# Nanobody variants against an Actinomycetes nucleic acid-binding protein

The target, a nucleic acid-binding protein from Actinomycetes: MGAARYDLPEPDAFTRPYWAAAAEGRLLIRRCADCGRAHHYPREFCPYCWSERVGWEEASGRATLYTWSTVHRNDLPPFGERTPYTAAVVDLAEGPRMMTQVVECAEAELAAGMPLRVTFREGNPVFGPEGESRS

The starting nanobody, numbered sequentially along its chain: EVQLVESGGGVVQPGRSLRLSCAASGFSIGIYLMSWVRQAPGKGLEWIGDIMILGITEYNPSLKSLVTISRDDSTNTLYLQMNSLRAEDTAIYYCAKFTFSEGESKILWGKGTLVTVSS

Folding the sequences together gives this model.
């Protein structure tokens, strides 16, 4: 690629630790050594202060529900087979907000601020009410 | 086919405002993390901000008072409002879609739109 703008990051080279940890049931986040802030979607630099001193850190897996919406339709084929589902933004205990799904909870039972715990579906982190699990 | 197309760039005088658009096709922007990023000539990428589901936004703190990210789900379009433009805001502006699932992550970049802030 001669044009610098069009190079896409290779997902397995940069994000391999995240997905390897997810396969082991561990949620990783990125922590900036300069400003101390964490973020979830991995970047080679801190989005807040542009530091390159960013490393992986294991999150507790605890979160609180910030907001949610039931998705009845998704334009991408894999997600269309899984509707309806609850798309959510959660606040991880470590600070970052994370887009995810809420599972094992009826929509009527969802409430802002409710405690959630990470679980993994096909290697992907999703969240359920604290104290529930899938086997 | 999944695409992102930015528009609204051009030459603008310092102190003015400009709104950029990012038209998305092939997916619904309202259920993904979408970002605005810029690259000044000869420099690296600079994150401007993200918008998540339900309109939840986060911004680069150095730009937070100068920019606003919004979207219109009915037209599947992402916006970047920039105010009080200065010469240092000259850059190619990109929108991006993050896919972070199914054992991989992908960033889909738009083609970019050039903003030149010049007297």
């Amino acid at each position: 690629m001669g044009a610098a703008r069009y190079d896409l990051p290779e997902p397995d080279a940069f994000t391999r630790p995240y997905w390897a940890a997810a396969a082991e049931g561990r949620l990783l986040i990125r922590r900036c050594a300069d400003c101390g802030r964490a973020h979830h979607y991995p970047r080679e630099f801190c989005p807040y202060c542009w530091s390159e001193r960013v490393g992986w850190e294991e999150a507790s897996g605890r979160a609180t529900l910030y907001t949610w919406s039931t998705v009845h339709r998704n334009d991408l084929p894999p997600f269309g087979e899984r509707t309806p589902y609850t798309a959510a933004v959660v606040d991880l205990a470590e600070g970052p907000r994370m887009m995810t799904q809420v599972v094992e909870c009826a929509e009527a039972e969802l409430a802002a601020g409710m405690p959630l715990r990470v679980t993994f579906r096909e290697g992907n982190p999703v969240f359920g009410p604290e104290g529930e699990s899938r086997s | 086919e999944v695409q992102l197309v930015e528009s609204g760039g051009g030459v603008v005088q310092p102190g003015r405002s400009l709104r950029l658009s990012c038209a998305a096709s092939g997916f619904s922007i309202g259920i993904y993390l979408m970002s605005w990023v810029r690259q000044a000539p000869g420099k690296g990428l600079e994150w401007i901000g993200d918008i998540m589901i339900l309109g939840i936004t986060e911004y680069n703190p150095s730009l937070k008072s100068l920019v606003t990210i919004s979207r219109d789900d009915s037209t599947n379009t992402l916006y970047l409002q920039m105010n009080s433009l200065r010469a240092e805001d000259t850059a190619i502006y990109y929108c991006a879609k993050f896919t972070f699932s199914e054992g991989e992550s992908k960033i889909l970049w738009g083609k970019g739109t050039l903003v030149t802030v010049s007297s």

All structures and binding outcomes here are a computer model's predictions, not measurements.

## CDR3 and its surroundings

Variant 1. Glu104, in the binder's CDR3 loop, only grazes target Trp19. What does E104W do?

Prediction: Modelled binding hardly changes, and the starting design remains the incumbent. Despite its size, Trp104 merely brushes target Asp12 and Trp19, so it probably buries little new surface.

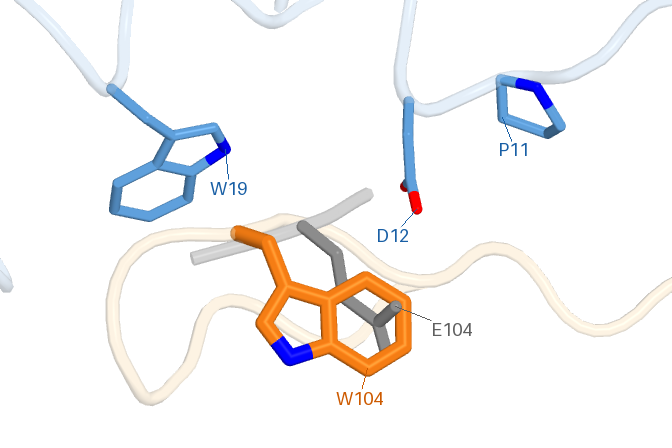
E104W, with the old side chain in gray, the new one in orange and target Pro11, Asp12 and Trp19 in blue. Here and below, any dashes link polar atoms that lie close in one sampled model; the description keeps to bonds found in a majority of the models.

Variant 2. Gly26 in CDR1 lightly touches target Leu76, as Glu104 does target Trp19. How does G26D+E104W fare?

Prediction: The pair is computed to be neutral and is set aside. Trp104 now rests against target Asp12, while Asp26 still only skims target Leu76. Both positions appear peripheral.

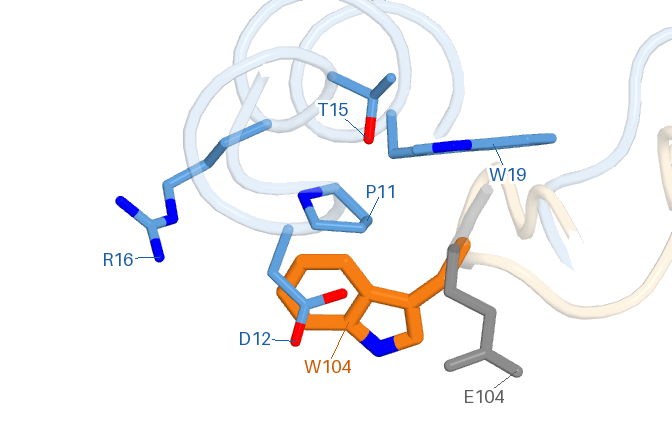
E104W near target Pro11, Asp12, Thr15, Arg16 and Trp19.

Variant 3. Glu102 in CDR3 makes a backbone hydrogen bond to target Asn124. What follows from E102M?

Prediction: This variant is predicted to bind better and becomes the incumbent. Met102 keeps the backbone bond and adds packing against target Arg82, while binder Ile107 meets target Pro11. Methionine can lie along an arginine's hydrocarbon stem, which may explain the gain.

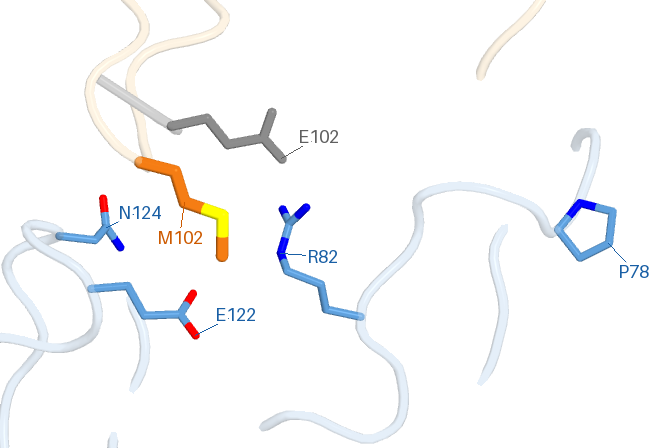
E102M with target Pro78, Arg82, Glu122 and Asn124.

Variant 4. Ile107 in CDR3 now leans on target Pro11. What is the effect of I107R?

Prediction: By the model, binding is about as likely as before, and Ile107 stays. Arg107 finds no lasting partner, which suggests that the Pro11 contact is worth little here.

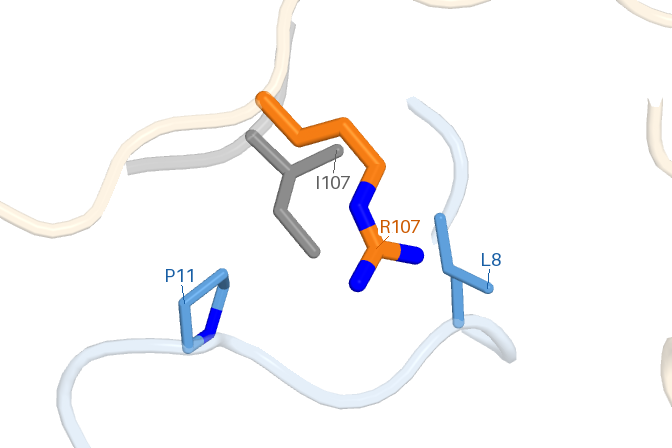
I107R beside target Leu8 and Pro11.

Variant 5. Ser101 in CDR3 makes only glancing contact with target Trp19 and Asn124. What happens with S101M?

Prediction: Computed binding stays level, so the substitution is not kept. Met101 reaches target Phe79, Tyr85 and Thr100, but binder Phe100 loses touch with target His40. The new packing may be offset by the cost of accommodating a long, flexible side chain.

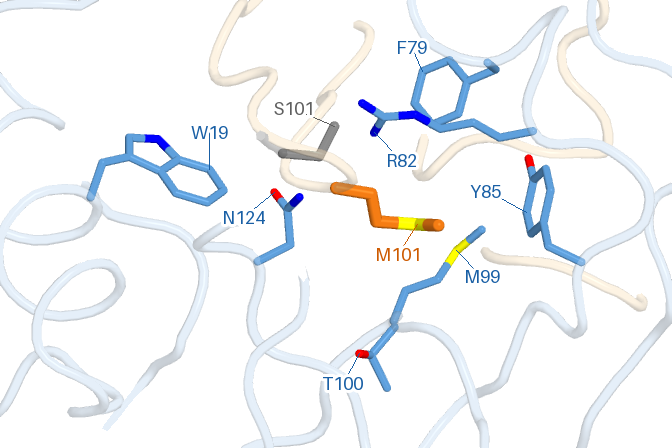
S101M among target Trp19, Phe79, Tyr85, Thr100 and Asn124.

## CDR1, CDR2 and the edge of CDR3

Variant 6. Ile31 in CDR1 sits against target Asn74. How does I31W compare?

Prediction: It is predicted to bind about equally well, and the incumbent stands. Trp31 covers target Val71 as well as Asn74, but this patch seems to offer little reward for extra bulk.

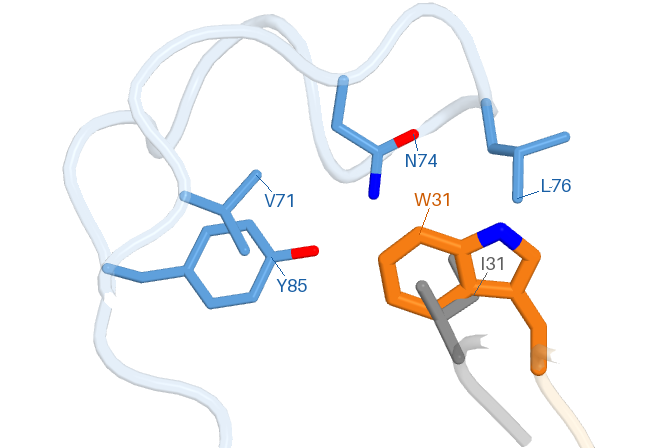
I31W with target Val71, Asn74, Leu76 and Tyr85.

Variant 7. Met52 in CDR2 contacts target Val89, Arg97 and Met99, and Glu104 grazes target Trp19. What does M52Q+E104Y do?

Prediction: The pair is predicted to destabilize the complex severely and is dropped. The model cannot place the binder reliably, so there are no new contacts to read. Since position 104 tolerates tryptophan, suspicion falls on putting a polar amide at 52 against a largely nonpolar patch, though neither substitution is tested alone.

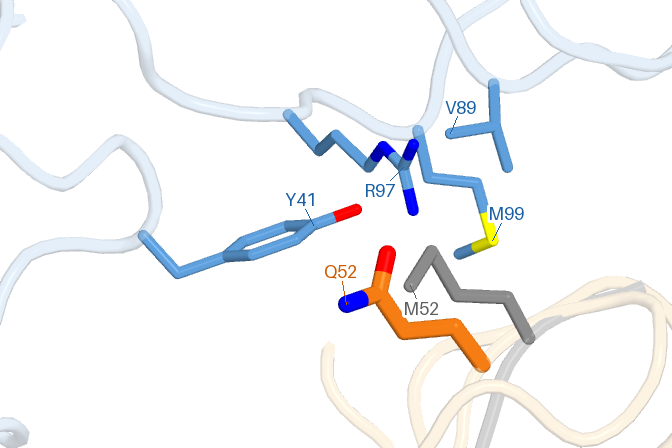
M52Q with target Tyr41, Val89, Arg97 and Met99.

Variant 8. Ser28 in CDR1 has no consistent partner on the target. What comes of S28D?

Prediction: The computed effect is negligible, and serine is retained. Asp28 also stays out of contact, its charge presumably facing water.

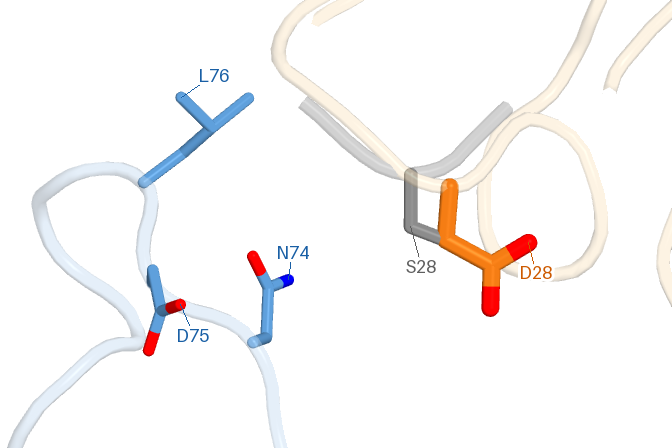
S28D and target Asn74, Asp75 and Leu76.

Variant 9. Binder Ile31 still rests on target Asn74. What about I31Y?

Prediction: Binding is expected to be much the same, leaving the incumbent in place. Tyr31 touches target Asn74 and Leu76. As with tryptophan, the wider contact may be too exposed to add much.

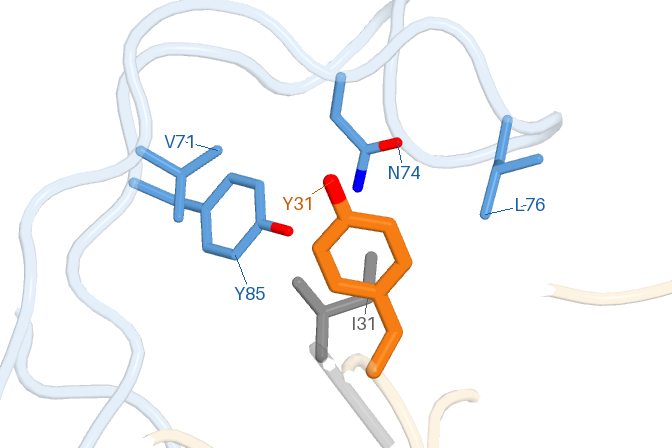
I31Y with target Val71, Asn74, Leu76 and Tyr85.

## Around the target's helices and Arg43 loop

Variant 10. In CDR3, Gly103 skims target Trp19. Binder Ser105 lies against target Pro11 and Thr15, and hydrogen-bonds to Thr15, Trp19 and, through its backbone, Asp12. How does G103S+S105Y fare?

Prediction: Together they are predicted to boost binding, and both join E102M in the incumbent. Ser103 settles against target Trp19. Tyr105 spreads over target Pro11, Phe14, Thr15 and Pro42, trading the serine's hydrogen bonds for one to the Pro42 backbone. Either substitution could account for the gain.

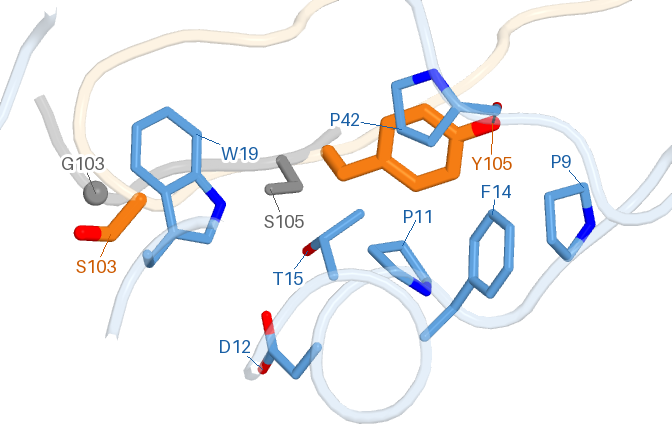
G103S+S105Y with target Pro11, Asp12, Phe14, Thr15, Trp19 and Pro42.

Variant 11. Binder Tyr105 spans target Pro11, Phe14, Thr15 and Pro42, bonding to the backbone of the last. What does Y105M do?

Prediction: The variant is predicted to bind worse, so tyrosine stays. Met105 packs against target Thr15, Trp19 and Pro42 but makes no hydrogen bond. Nonpolar contact alone seems insufficient here.

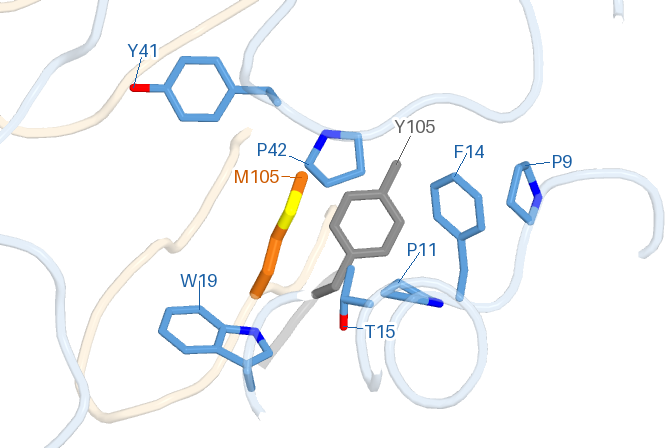
Y105M with target Pro11, Phe14, Thr15, Trp19 and Pro42.

Variant 12. Ile56 in CDR2 contacts target Tyr66, Thr67, Val89 and Arg97, while Tyr105 bridges the target's helical patch and Pro42. What follows from I56Y+Y105L?

Prediction: By the model, this variant is far less likely to bind, and it is discarded. No dependable binding arrangement emerges. Tyrosine may crowd the target's strands, and leucine lacks a hydrogen-bonding side chain, but their effects cannot be separated.

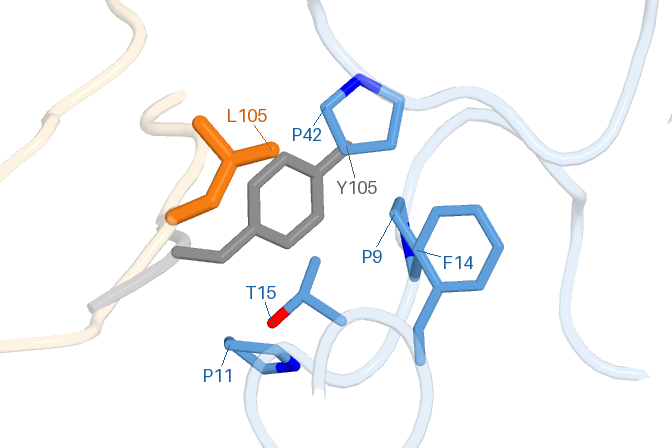
Y105L laid onto the earlier design's pose, with target Pro11, Phe14, Thr15 and Pro42.

Variant 13. Ser35 in CDR1 just reaches target Arg43. What is the effect of S35K?

Prediction: The substitution is computed to be unfavorable and is not adopted. Lys35 brings a positive charge close to target Arg43, making repulsion the likely cause. Binder Tyr105 also loses its packing against target Pro42.

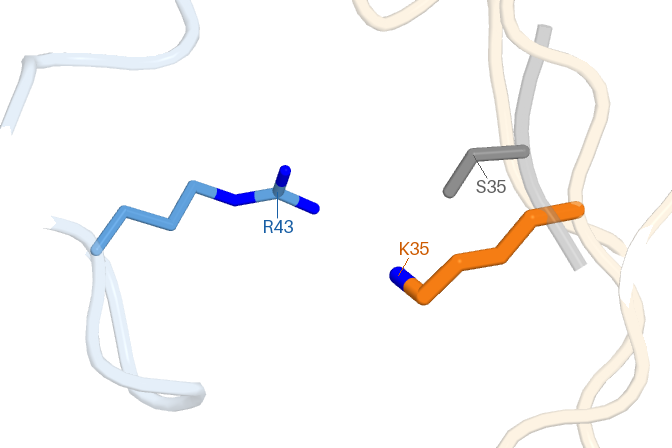
S35K beside target Arg43.

Variant 14. Binder Ser103 rests on target Trp19. How does S103P compare?

Prediction: Little changes in predicted binding, so Ser103 remains. Pro103 makes a backbone hydrogen bond to Trp19, and binder Met102 gains target Trp19 and Gly123. Binder Ile53, however, slips off target Ala88 and Val89, so gains and losses may cancel.

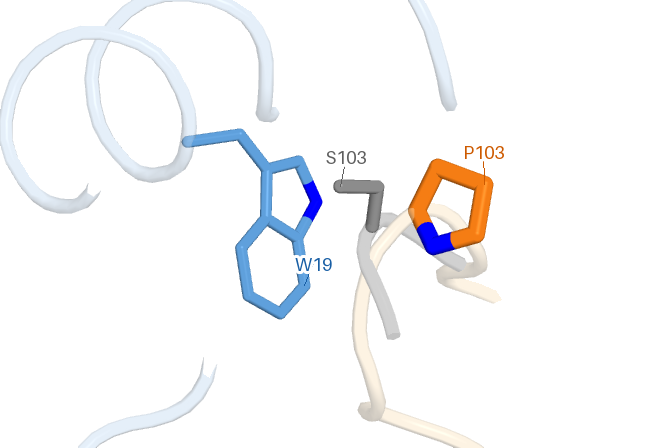
S103P beside target Trp19.

## Along the length of CDR3

Variant 15. In the present incumbent, Ile107 has no persistent target contact. What does I107R do in this setting?

Prediction: This time it is predicted to diminish binding, and isoleucine stays. Arg107 again finds no partner. Binder Leu54 loses target Trp68 and Ser69, and binder Ser103 loses target Trp19. Variant 1 sheds the same Leu54 contacts without penalty, so the contacts do not clearly explain the result.

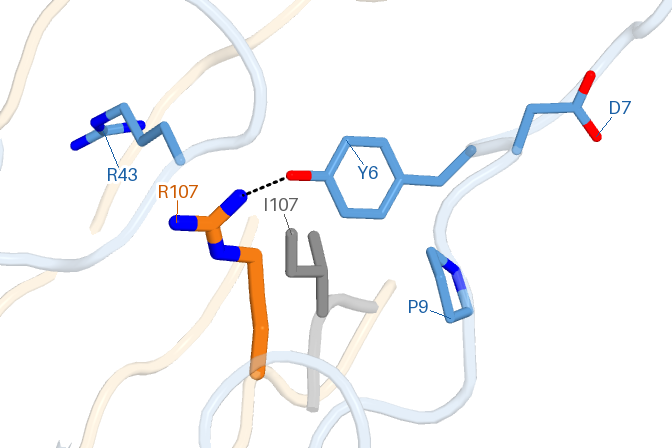
I107R with target Tyr6, Asp7, Pro9 and Arg43.

Variant 16. Binder Tyr105 still covers target Pro11, Phe14, Thr15 and Pro42. What happens with Y105S, which restores the starting residue?

Prediction: The modelled complex is about as stable as before, and the incumbent keeps Tyr105. Ser105 regains its hydrogen bonds to target Asp12, Thr15 and Trp19. Serine and tyrosine both offer a hydroxyl, which may be why they outperform methionine. The result also suggests that G103S contributes to variant 10's gain, although Ser103 no longer packs against Trp19 here.

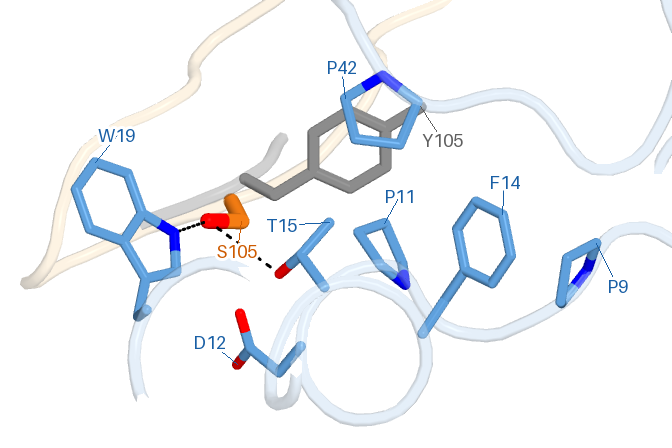
Y105S with target Pro11, Asp12, Phe14, Thr15, Trp19 and Pro42.

Variant 17. Binder Ser101 lightly touches target Trp19 and Asn124. What does S101T do?

Prediction: It is predicted to stabilize the complex and is carried forward. Thr101 forms a backbone hydrogen bond to target Trp19, and binder Phe98 meets target Arg43. Binder Met102 exchanges its bond to target Asn124 for packing against Trp19 and Gly123, while binder Phe100 and Ser103 release target His40 and Trp19, respectively. Threonine's short, branched side chain may shape the loop in a way that serine and methionine do not.

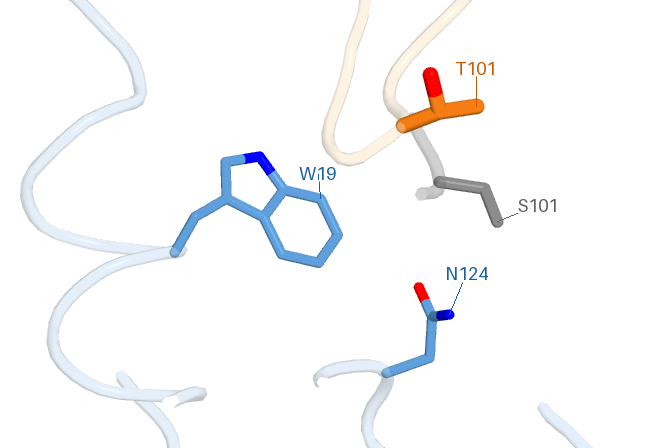
S101T with target Trp19 and Asn124.

## The whole interface

The best design overall is S101T+E102M+G103S+S105Y. It is predicted to bind far better than the start, with moderate confidence in the modelled interface.

Its sequence: EVQLVESGGGVVQPGRSLRLSCAASGFSIGIYLMSWVRQAPGKGLEWIGDIMILGITEYNPSLKSLVTISRDDSTNTLYLQMNSLRAEDTAIYYCAKFTFTMSEYKILWGKGTLVTVSS

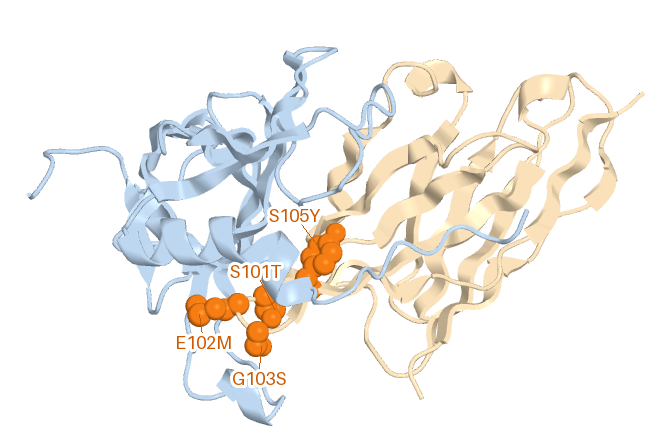
The final complex, with the target in pale blue, the binder in pale orange and the side chains of S101T+E102M+G103S+S105Y as orange spheres.

Against the target's strands, the predictions favor nonpolar CDR2 side chains. Binder Met52, Ile53, Leu54 and Ile56 cover target Tyr66 to Ser69, Ala87 to Val89, Arg97 and Met99. On the target's loops, binder Asp50 forms a salt bridge with Arg43, and framework Trp47 lies against Pro47 and Tyr48. Binder Phe100 nestles among target Thr15, Tyr18, Trp19, Tyr41 and Pro42. Most of these positions are never varied, so their importance is inferred from contacts.

Around target Trp19, the predictions favor a CDR3 with threonine at 101, methionine at 102, serine or proline at 103, and a hydroxyl-bearing tyrosine or serine at 105. Extra bulk at binder positions 31, 101 or 104 brings no computed benefit, nor does negative charge at 26 or 28.

The predictions argue against lysine at 35 beside target Arg43, a purely nonpolar side chain at 105, and arginine at 107 once Ser103 and Tyr105 are present. A polar residue at 52 and a large aromatic at 56 also look risky, though each is seen only alongside another substitution.